Engineer: The target is a HEPN domain-containing protein from Sulfolobaceae, possibly just one domain of it: MDKSLVAAEYLLRARRTLKEAQIAFEDGDLYYTVIRTLDTVENLAKVLLSLRDVFKYDLFWNTALFLNDGSMLEKKLRDLEYRLIPITLINESSLKTPTVVIRNKEAEMLVDEISKILEEVEKIYDEFHD

The starting minibinder has 71 residues: GIEIGLKLVELFAPLPIAEAAEILAKTLRIIEPKVAQKILNSVKAYFKEKGLTEEYKDFIDKLEQAVKENQ

Predicted complex (target, then binder):
Amino acid sequence: MDKSLVAAEYLLRARRTLKEAQIAFEDGDLYYTVIRTLDTVENLAKVLLSLRDVFKYDLFWNTALFLNDGSMLEKKLRDLEYRLIPITLINESSLKTPTVVIRNKEAEMLVDEISKILEEVEKIYDEFHD
Amino acid sequence: GIEIGLKLVELFAPLPIAEAAEILAKTLRIIEPKVAQKILNSVKAYFKEKGLTEEYKDFIDKLEQAVKENQ
């Protein structure tokens, strides 16, 4: 499997899910803001894993946990993934309708945080193909 | 119930317990206070059912503090 092609696909998906998180935030849908932010974290973790020839097709639990180079970037992705997954688990356990939201300011900060992380991953991707 | 508590314990199992406590506490500080309380209650119920409350006292205490700070 060509790691550059796979990484490029996940980077494209990350840009798309980030846009979806931004739109959800602008629409006031704070739960979907979280969901799409988490999707973005997962896609970005897969970019980095793919560049190392680690292909995780199973999205169960903690994709970013498989990042282990000790860098600040990988710590940010792990921390963010672990912070967001519990929010999604709560809604899966809700009785009839999702009721769990975060505060608007917190959602805005999450989107900003993942936007900056995406820029860092893009730089790594670009440098890797230099 | 304990379902949320079970899923969260399984999620954080790969991490050192102190790191797991710190991260989950961050989550509890950013969500709706009533929901944070429900999550805490579920985690405590899970540990009580398994007979692990004293073993994980420091973990639980950290989560309790986070819920108090979320007011």
């Amino acid at each position: 499997m060509d790691k550059s092609l796979v990484a490029a696909e996940y980077l494209l998906r990350a840009r798309r899910t980030l846009k979806e998180a931004q739109i959800a935030f602008e629409d006031g849908d704070l739960y979907y803001t979280v969901i799409r932010t988490l999707d973005t974290v997962e896609n970005l973790a897969k970019v980095l894993l793919s560049l190392r020839d680690v292909f995780k097709y199973d999205l169960f639990w903690n994709t970013a946990l498989f990042l282990n180079d000790g860098s600040m970037l990988e710590k940010k992705l792990r921390d963010l993934e672990y912070r967001l997954i519990p929010i999604t688990l709560i809604n899966e356990s809700s009785l009839k309708t999702p009721t769990v939201v975060i505060r608007n300011k917190e959602a805005e900060m999450l989107v900003d945080e993942i936007s900056k992380i995406l820029e860092e991953v893009e730089k790594i991707y670009d440098e890797f193909h230099d | 119930g304990i379902e949320i508590g079970l899923k969260l314990v399984e999620l954080f199992a790969p991490l050192p317990i102190a790191e797991a406590a710190e991260i989950l506490a961050k989550t509890l500080r950013i969500i709706e206070p009533k929901v944070a309380q429900k999550i805490l209650n579920s985690v405590k119920a899970y540990f009580k059912e398994k007979g692990l409350t004293e073993e994980y006292k420091d973990f639980i205490d950290k989560l309790e503090q986070a819920v108090k700070e979320n007011q």

Where does it sit?

Analyst: Along the target's helical stretch from Lys75 to Ile90, extending to loop residues Ser93 and Val101 to Arg103, and to Glu106. All structures and outcomes here are computed, not measured, and real binding may differ. Each candidate is compared with the incumbent, the best design so far. Swaps are always in the binder, and the partners named are the target's.

Engineer: Thr27 hydrogen-bonds to the target's Arg83 backbone and touches Ile87, while Ile30 meets Ile102 and Glu106. What verdict would you give Thr27Gly with Ile30Asn?

Analyst: Unfavourable; predicted binding goes down, and no reliable pose emerges. Glycine lacks the hydroxyl and asparagine is polar, so either could be responsible.

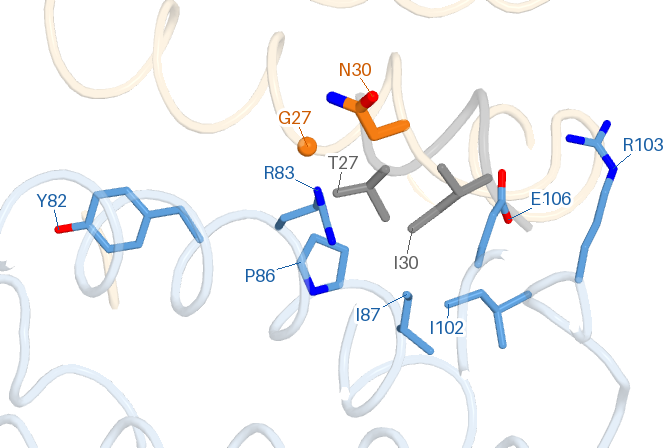
Thr27Gly and Ile30Asn near Arg83, Ile87 and Ile102, with old side chains gray, new ones orange and target residues blue. The close-ups each come from a single predicted structure, whose polar contacts are dashed; the text follows the consensus of the predictions, so the two can differ.

Engineer: Phe12 rests on Tyr82 and Pro86. Is Phe12Met likely to strengthen binding?

Analyst: No, it probably weakens it. The placement becomes uncertain, perhaps because this design relies on the ring's broad contact.

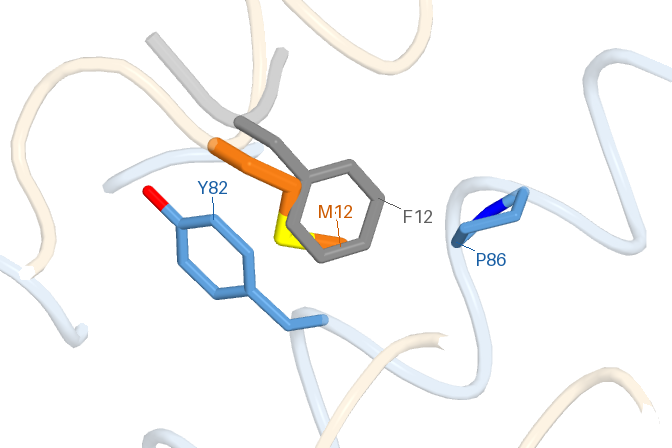
Phe12Met beside Tyr82 and Pro86.

Engineer: Lys7 lies against Leu89. Does Lys7Ser damage the interface?

Analyst: Yes, binding likely suffers, with no dependable pose. Serine may be too short to replace lysine's hydrocarbon stem.

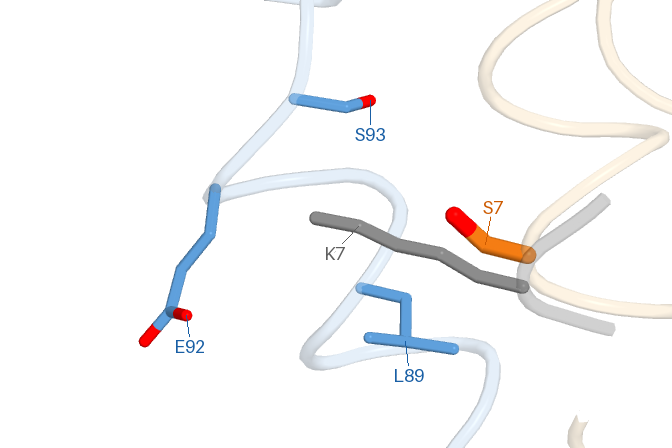
Lys7Ser near Leu89, Glu92 and Ser93.

Engineer: Leu11 touches Trp61, Tyr82, Ile85 and Pro86. Will the target be bound less tightly after Leu11Glu, combined with Lys7Ile by Leu89 and Ile30Val by Ile102?

Analyst: Yes, less tightly, by prediction, and the pose is unresolved. A charge amid hydrophobic partners is my suspect, but the swaps aren't separated.

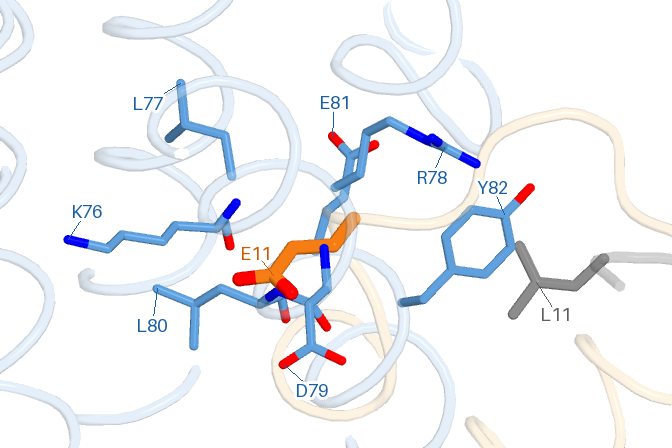
Leu11Glu laid onto the incumbent's pose, with target residues Lys76 to Tyr82.

Engineer: Ile4 contacts Ser93. What is the expected affinity change for Ile4Lys?

Analyst: A decrease, without a convincing pose. This spot may prefer an uncharged, hydrophobic side chain.

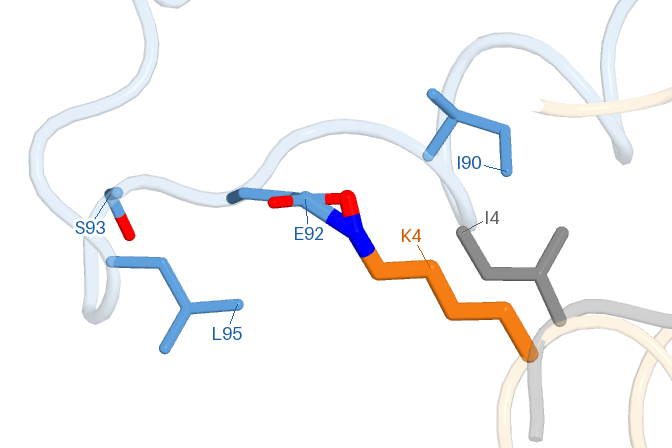
Ile4Lys near Ile90, Ser93 and Leu95.

Engineer: Leu8 sits against Pro86 and Leu89. Your verdict on Leu8Ile?

Analyst: Neutral; predicted binding is about flat. Isoleucine keeps Pro86 and loses Leu89, suggesting that contact is dispensable. The starting design stays the incumbent.

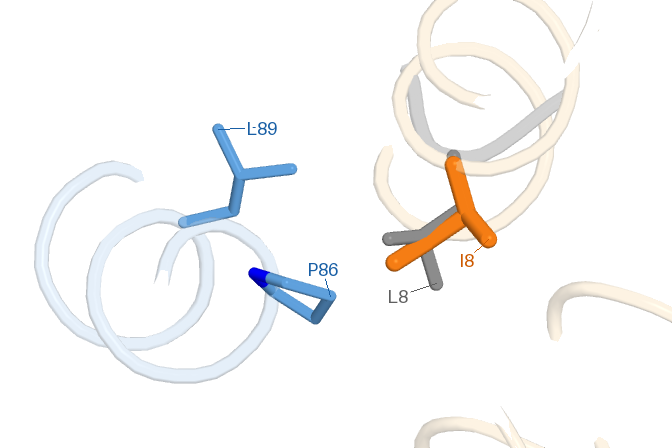
Leu8Ile beside Pro86 and Leu89.

Engineer: Glu32 touches Val101 and shares a backbone hydrogen bond with it. Is Glu32Ser, together with Lys7Leu by Leu89, likely to strengthen binding?

Analyst: No, it probably weakens it, leaving the placement unclear. Serine could still make a backbone bond, so lost side-chain packing or the leucine may be responsible.

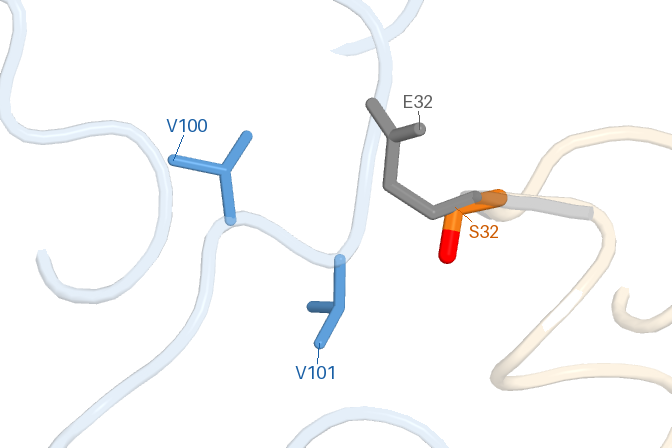
Glu32Ser near Val100 and Val101.

Engineer: Ile30 lies on Ile102 and Glu106. Can you tell me whether Ile30Met damages the interface?

Analyst: No, it likely benefits binding, and this becomes the incumbent. Met30 touches Arg83, Glu106 and Leu110, and its backbone hydrogen-bonds to that of Arg103. A longer, unbranched chain plausibly reaches further while letting the backbones pair.

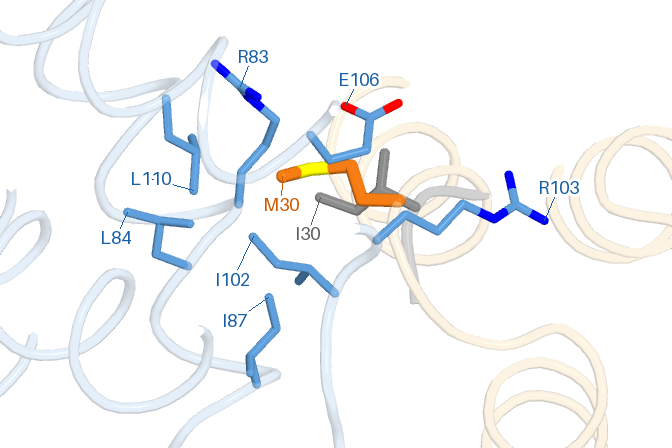
Ile30Met among Arg83, Arg103, Glu106 and Leu110.

Engineer: Phe12 still covers Tyr82 and Pro86. Will the target be bound less tightly after Phe12Gly?

Analyst: Yes, less tightly, as modelled. Glycine only grazes Tyr82, presumably leaving that hydrophobic patch uncovered.

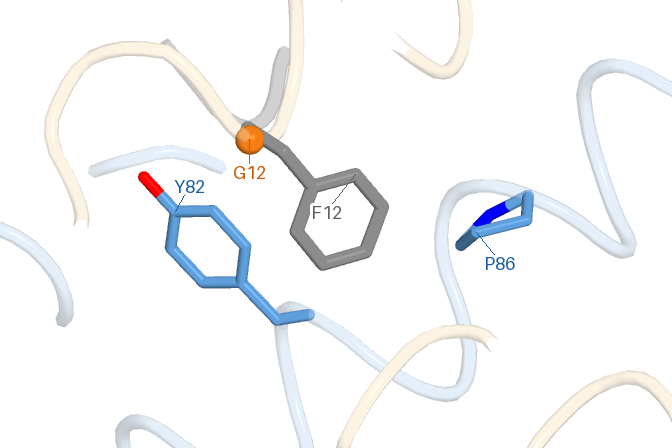
Phe12Gly beside Tyr82 and Pro86.

Engineer: Ile23 contacts Tyr82 and Arg83, Met30 lies between Arg83 and Glu106, and Glu32 now just brushes Val101. What is the expected affinity change for Ile23Tyr, Met30Arg and Glu32Tyr together?

Analyst: A large decrease, with no trustworthy pose. The rings may crowd the interface, or the arginine may repel the target's Arg83 and Arg103.

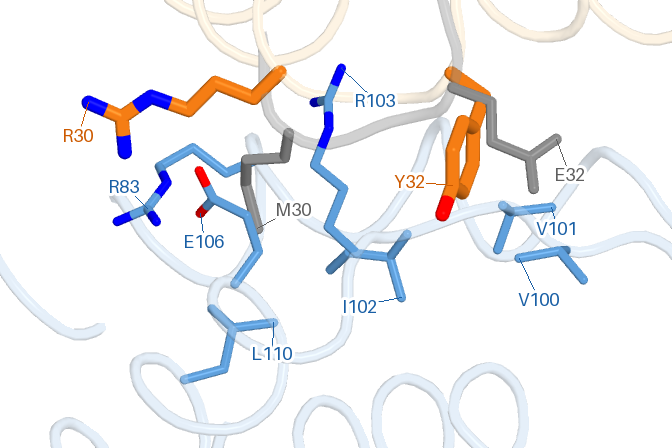
Met30Arg and Glu32Tyr near Arg83, Val101, Arg103 and Glu106.

Engineer: Ile4 now touches Ser93 and Leu95. What verdict would you give Ile4Leu?

Analyst: Favourable; predicted binding goes up, so it joins Met30 in the incumbent. Leu4 contacts Leu89 and Ser93, and the binder's Glu19 gains a salt bridge to Lys75. Leucine stays hydrophobic, unlike lysine, and its shape may fit Leu89 better.

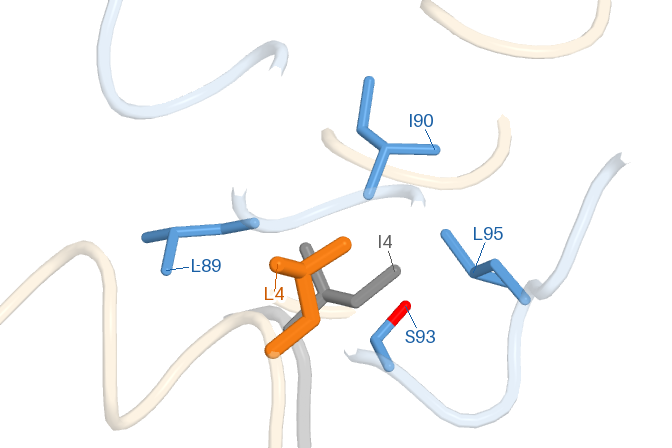
Ile4Leu among Leu89, Ile90, Ser93 and Leu95.

Engineer: Leu24 rests on Pro86. Is Leu24Val likely to strengthen binding?

Analyst: No, it probably weakens it greatly, and no firm pose remains. Valine is shorter and less suited to helices, which might disturb both this contact and the binder's fold.

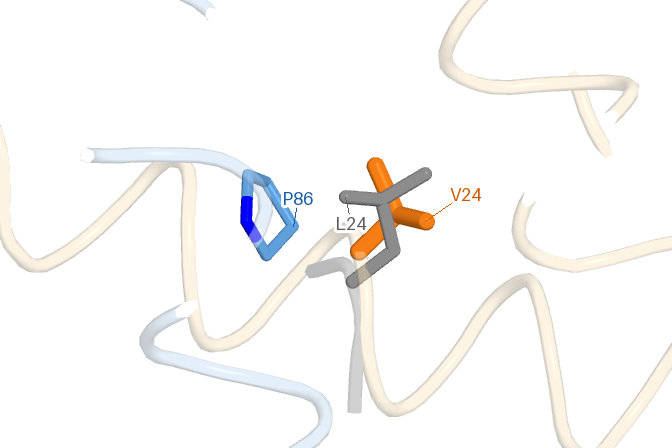
Leu24Val beside Pro86.

Engineer: Leu4 meets Leu89 and Ser93, and Ile31 meets Ile87 and Val101. Does Leu4Phe with Ile31Glu damage the interface?

Analyst: Yes, binding likely suffers badly, and the placement is uncertain. Glutamate brings charge into a hydrophobic contact, though the ring could also be too bulky.

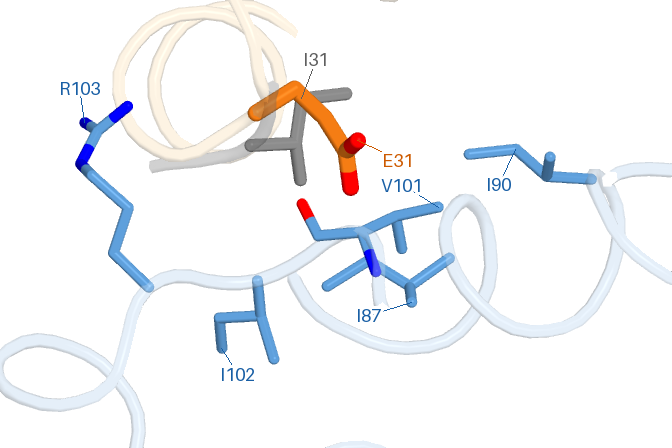
Ile31Glu laid onto the incumbent's pose, near Ile87, Ile90 and Val101.

Engineer: Glu19 forms salt bridges with Lys75 and Arg78 but lies near the like-charged Asp79. Met30 touches Arg83, Glu106 and Leu110. Will the target be bound less tightly after Glu19Gln and Met30Gln?

Analyst: Yes, far less tightly in the prediction, with no credible pose. One swap removes the bridging charge and the other makes a packing residue polar; either might explain it.

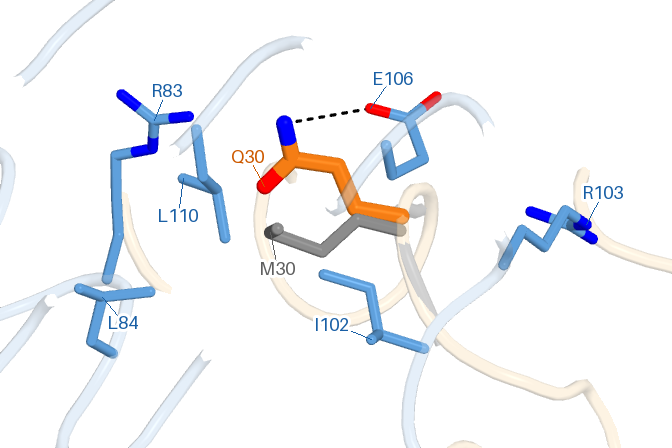
Met30Gln near Arg83, Glu106 and Leu110.

Engineer: Leu8 touches Pro86, Pro14 touches Leu65, and Ile39 touches Ile90. What is the expected affinity change for Leu8Ile, Pro14Gly and Ile39Val together?

Analyst: An increase, and all three enter the incumbent. Ile8 skims Leu89, Gly14 has no lasting contact, and Val39 keeps Ile90. The binder's Leu4 gains Ile90, while its Val35 loses Ile90 and its Arg29 loses a backbone bond to Arg103. These contacts don't explain the gain. Leu8Ile alone is neutral in the starting design, and the other two are never isolated.

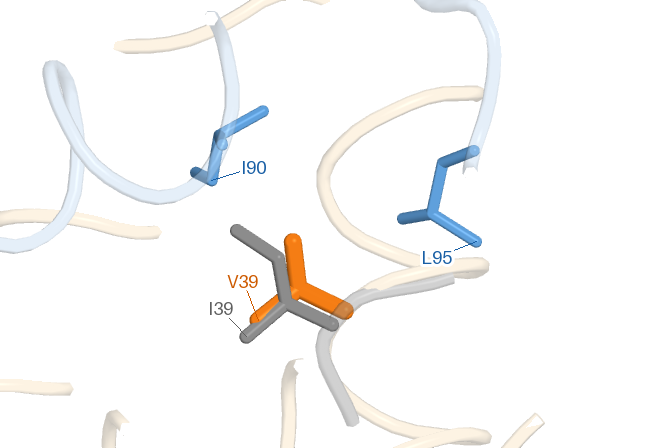
Ile39Val near Ile90 and Leu95.

Engineer: Leu6 makes no stable target contact, and Phe12 lies on Tyr82 and Pro86. Your verdict on Leu6Lys with Phe12Met?

Analyst: Favourable; predicted binding goes up, and both are carried forward. Lys6 stays off the target, Met12 keeps only Tyr82, and the binder's Glu19 is no longer close to Asp79, possibly easing repulsion. Since Phe12Met alone sets the starting design back, the difference may come from Lys6 or the intervening swaps.

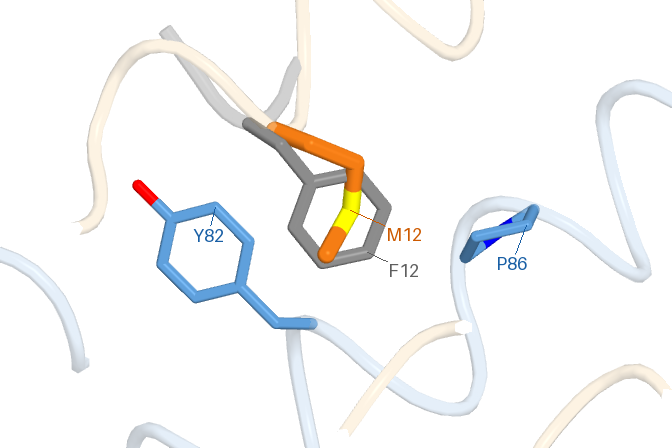
Phe12Met beside Tyr82 and Pro86.

Engineer: Leu15, in a binder loop, contacts Arg78 and Tyr82. Is Leu15Ala likely to strengthen binding?

Analyst: No, it probably weakens it sharply, leaving no reliable pose. A methyl group seems too small to cover the tyrosine ring and arginine stem.

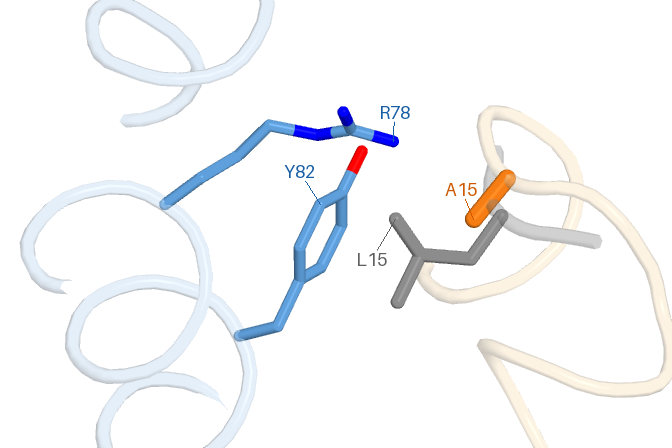
Leu15Ala near Arg78 and Tyr82.

Engineer: Which design is best overall?

Analyst: The one carrying Ile4Leu, Leu6Lys, Leu8Ile, Phe12Met, Pro14Gly, Ile30Met and Ile39Val. It is predicted to bind far better than the start, with a confidently modelled interface: GIELGKKIVELMAGLPIAEAAEILAKTLRMIEPKVAQKVLNSVKAYFKEKGLTEEYKDFIDKLEQAVKENQ

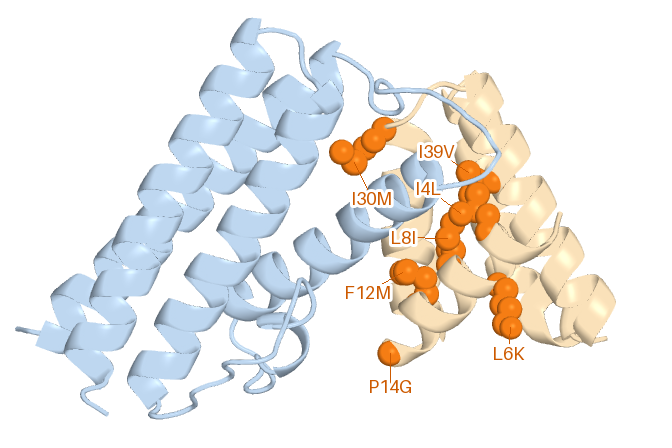
The whole final complex, with the target pale blue, the binder pale orange and side chains that differ from the start as orange spheres.

Engineer: So what does this target want from a binder?

Analyst: The predictions favour hydrophobic cover over its Tyr82, Pro86, Ile87, Leu89 and Ile90. The binder supplies that through Leu4, Ile8, Leu11, Met12, Leu15, Ile23, Leu24, Ile31 and Val39. Shape matters: leucine is preferred at 4 and 24, and flexible methionine at 30. Position 8 accepts leucine or isoleucine, while methionine at 12 depends on context.

Polar contacts frame that patch. The binder's Glu19 pairs with Arg78, its Thr27 bonds to the Arg83 backbone, and its Asn70 bonds to Arg103. The backbones at binder positions 30 and 32 pair with Arg103 and Val101. None of these bonds is tested in isolation.

The predictions argue against lysine at 4, serine at 7, glycine at 12, alanine at 15 and valine at 24. Charged or polar side chains at 11, 30 and 31 also look unfavourable, though that evidence comes only from combined swaps.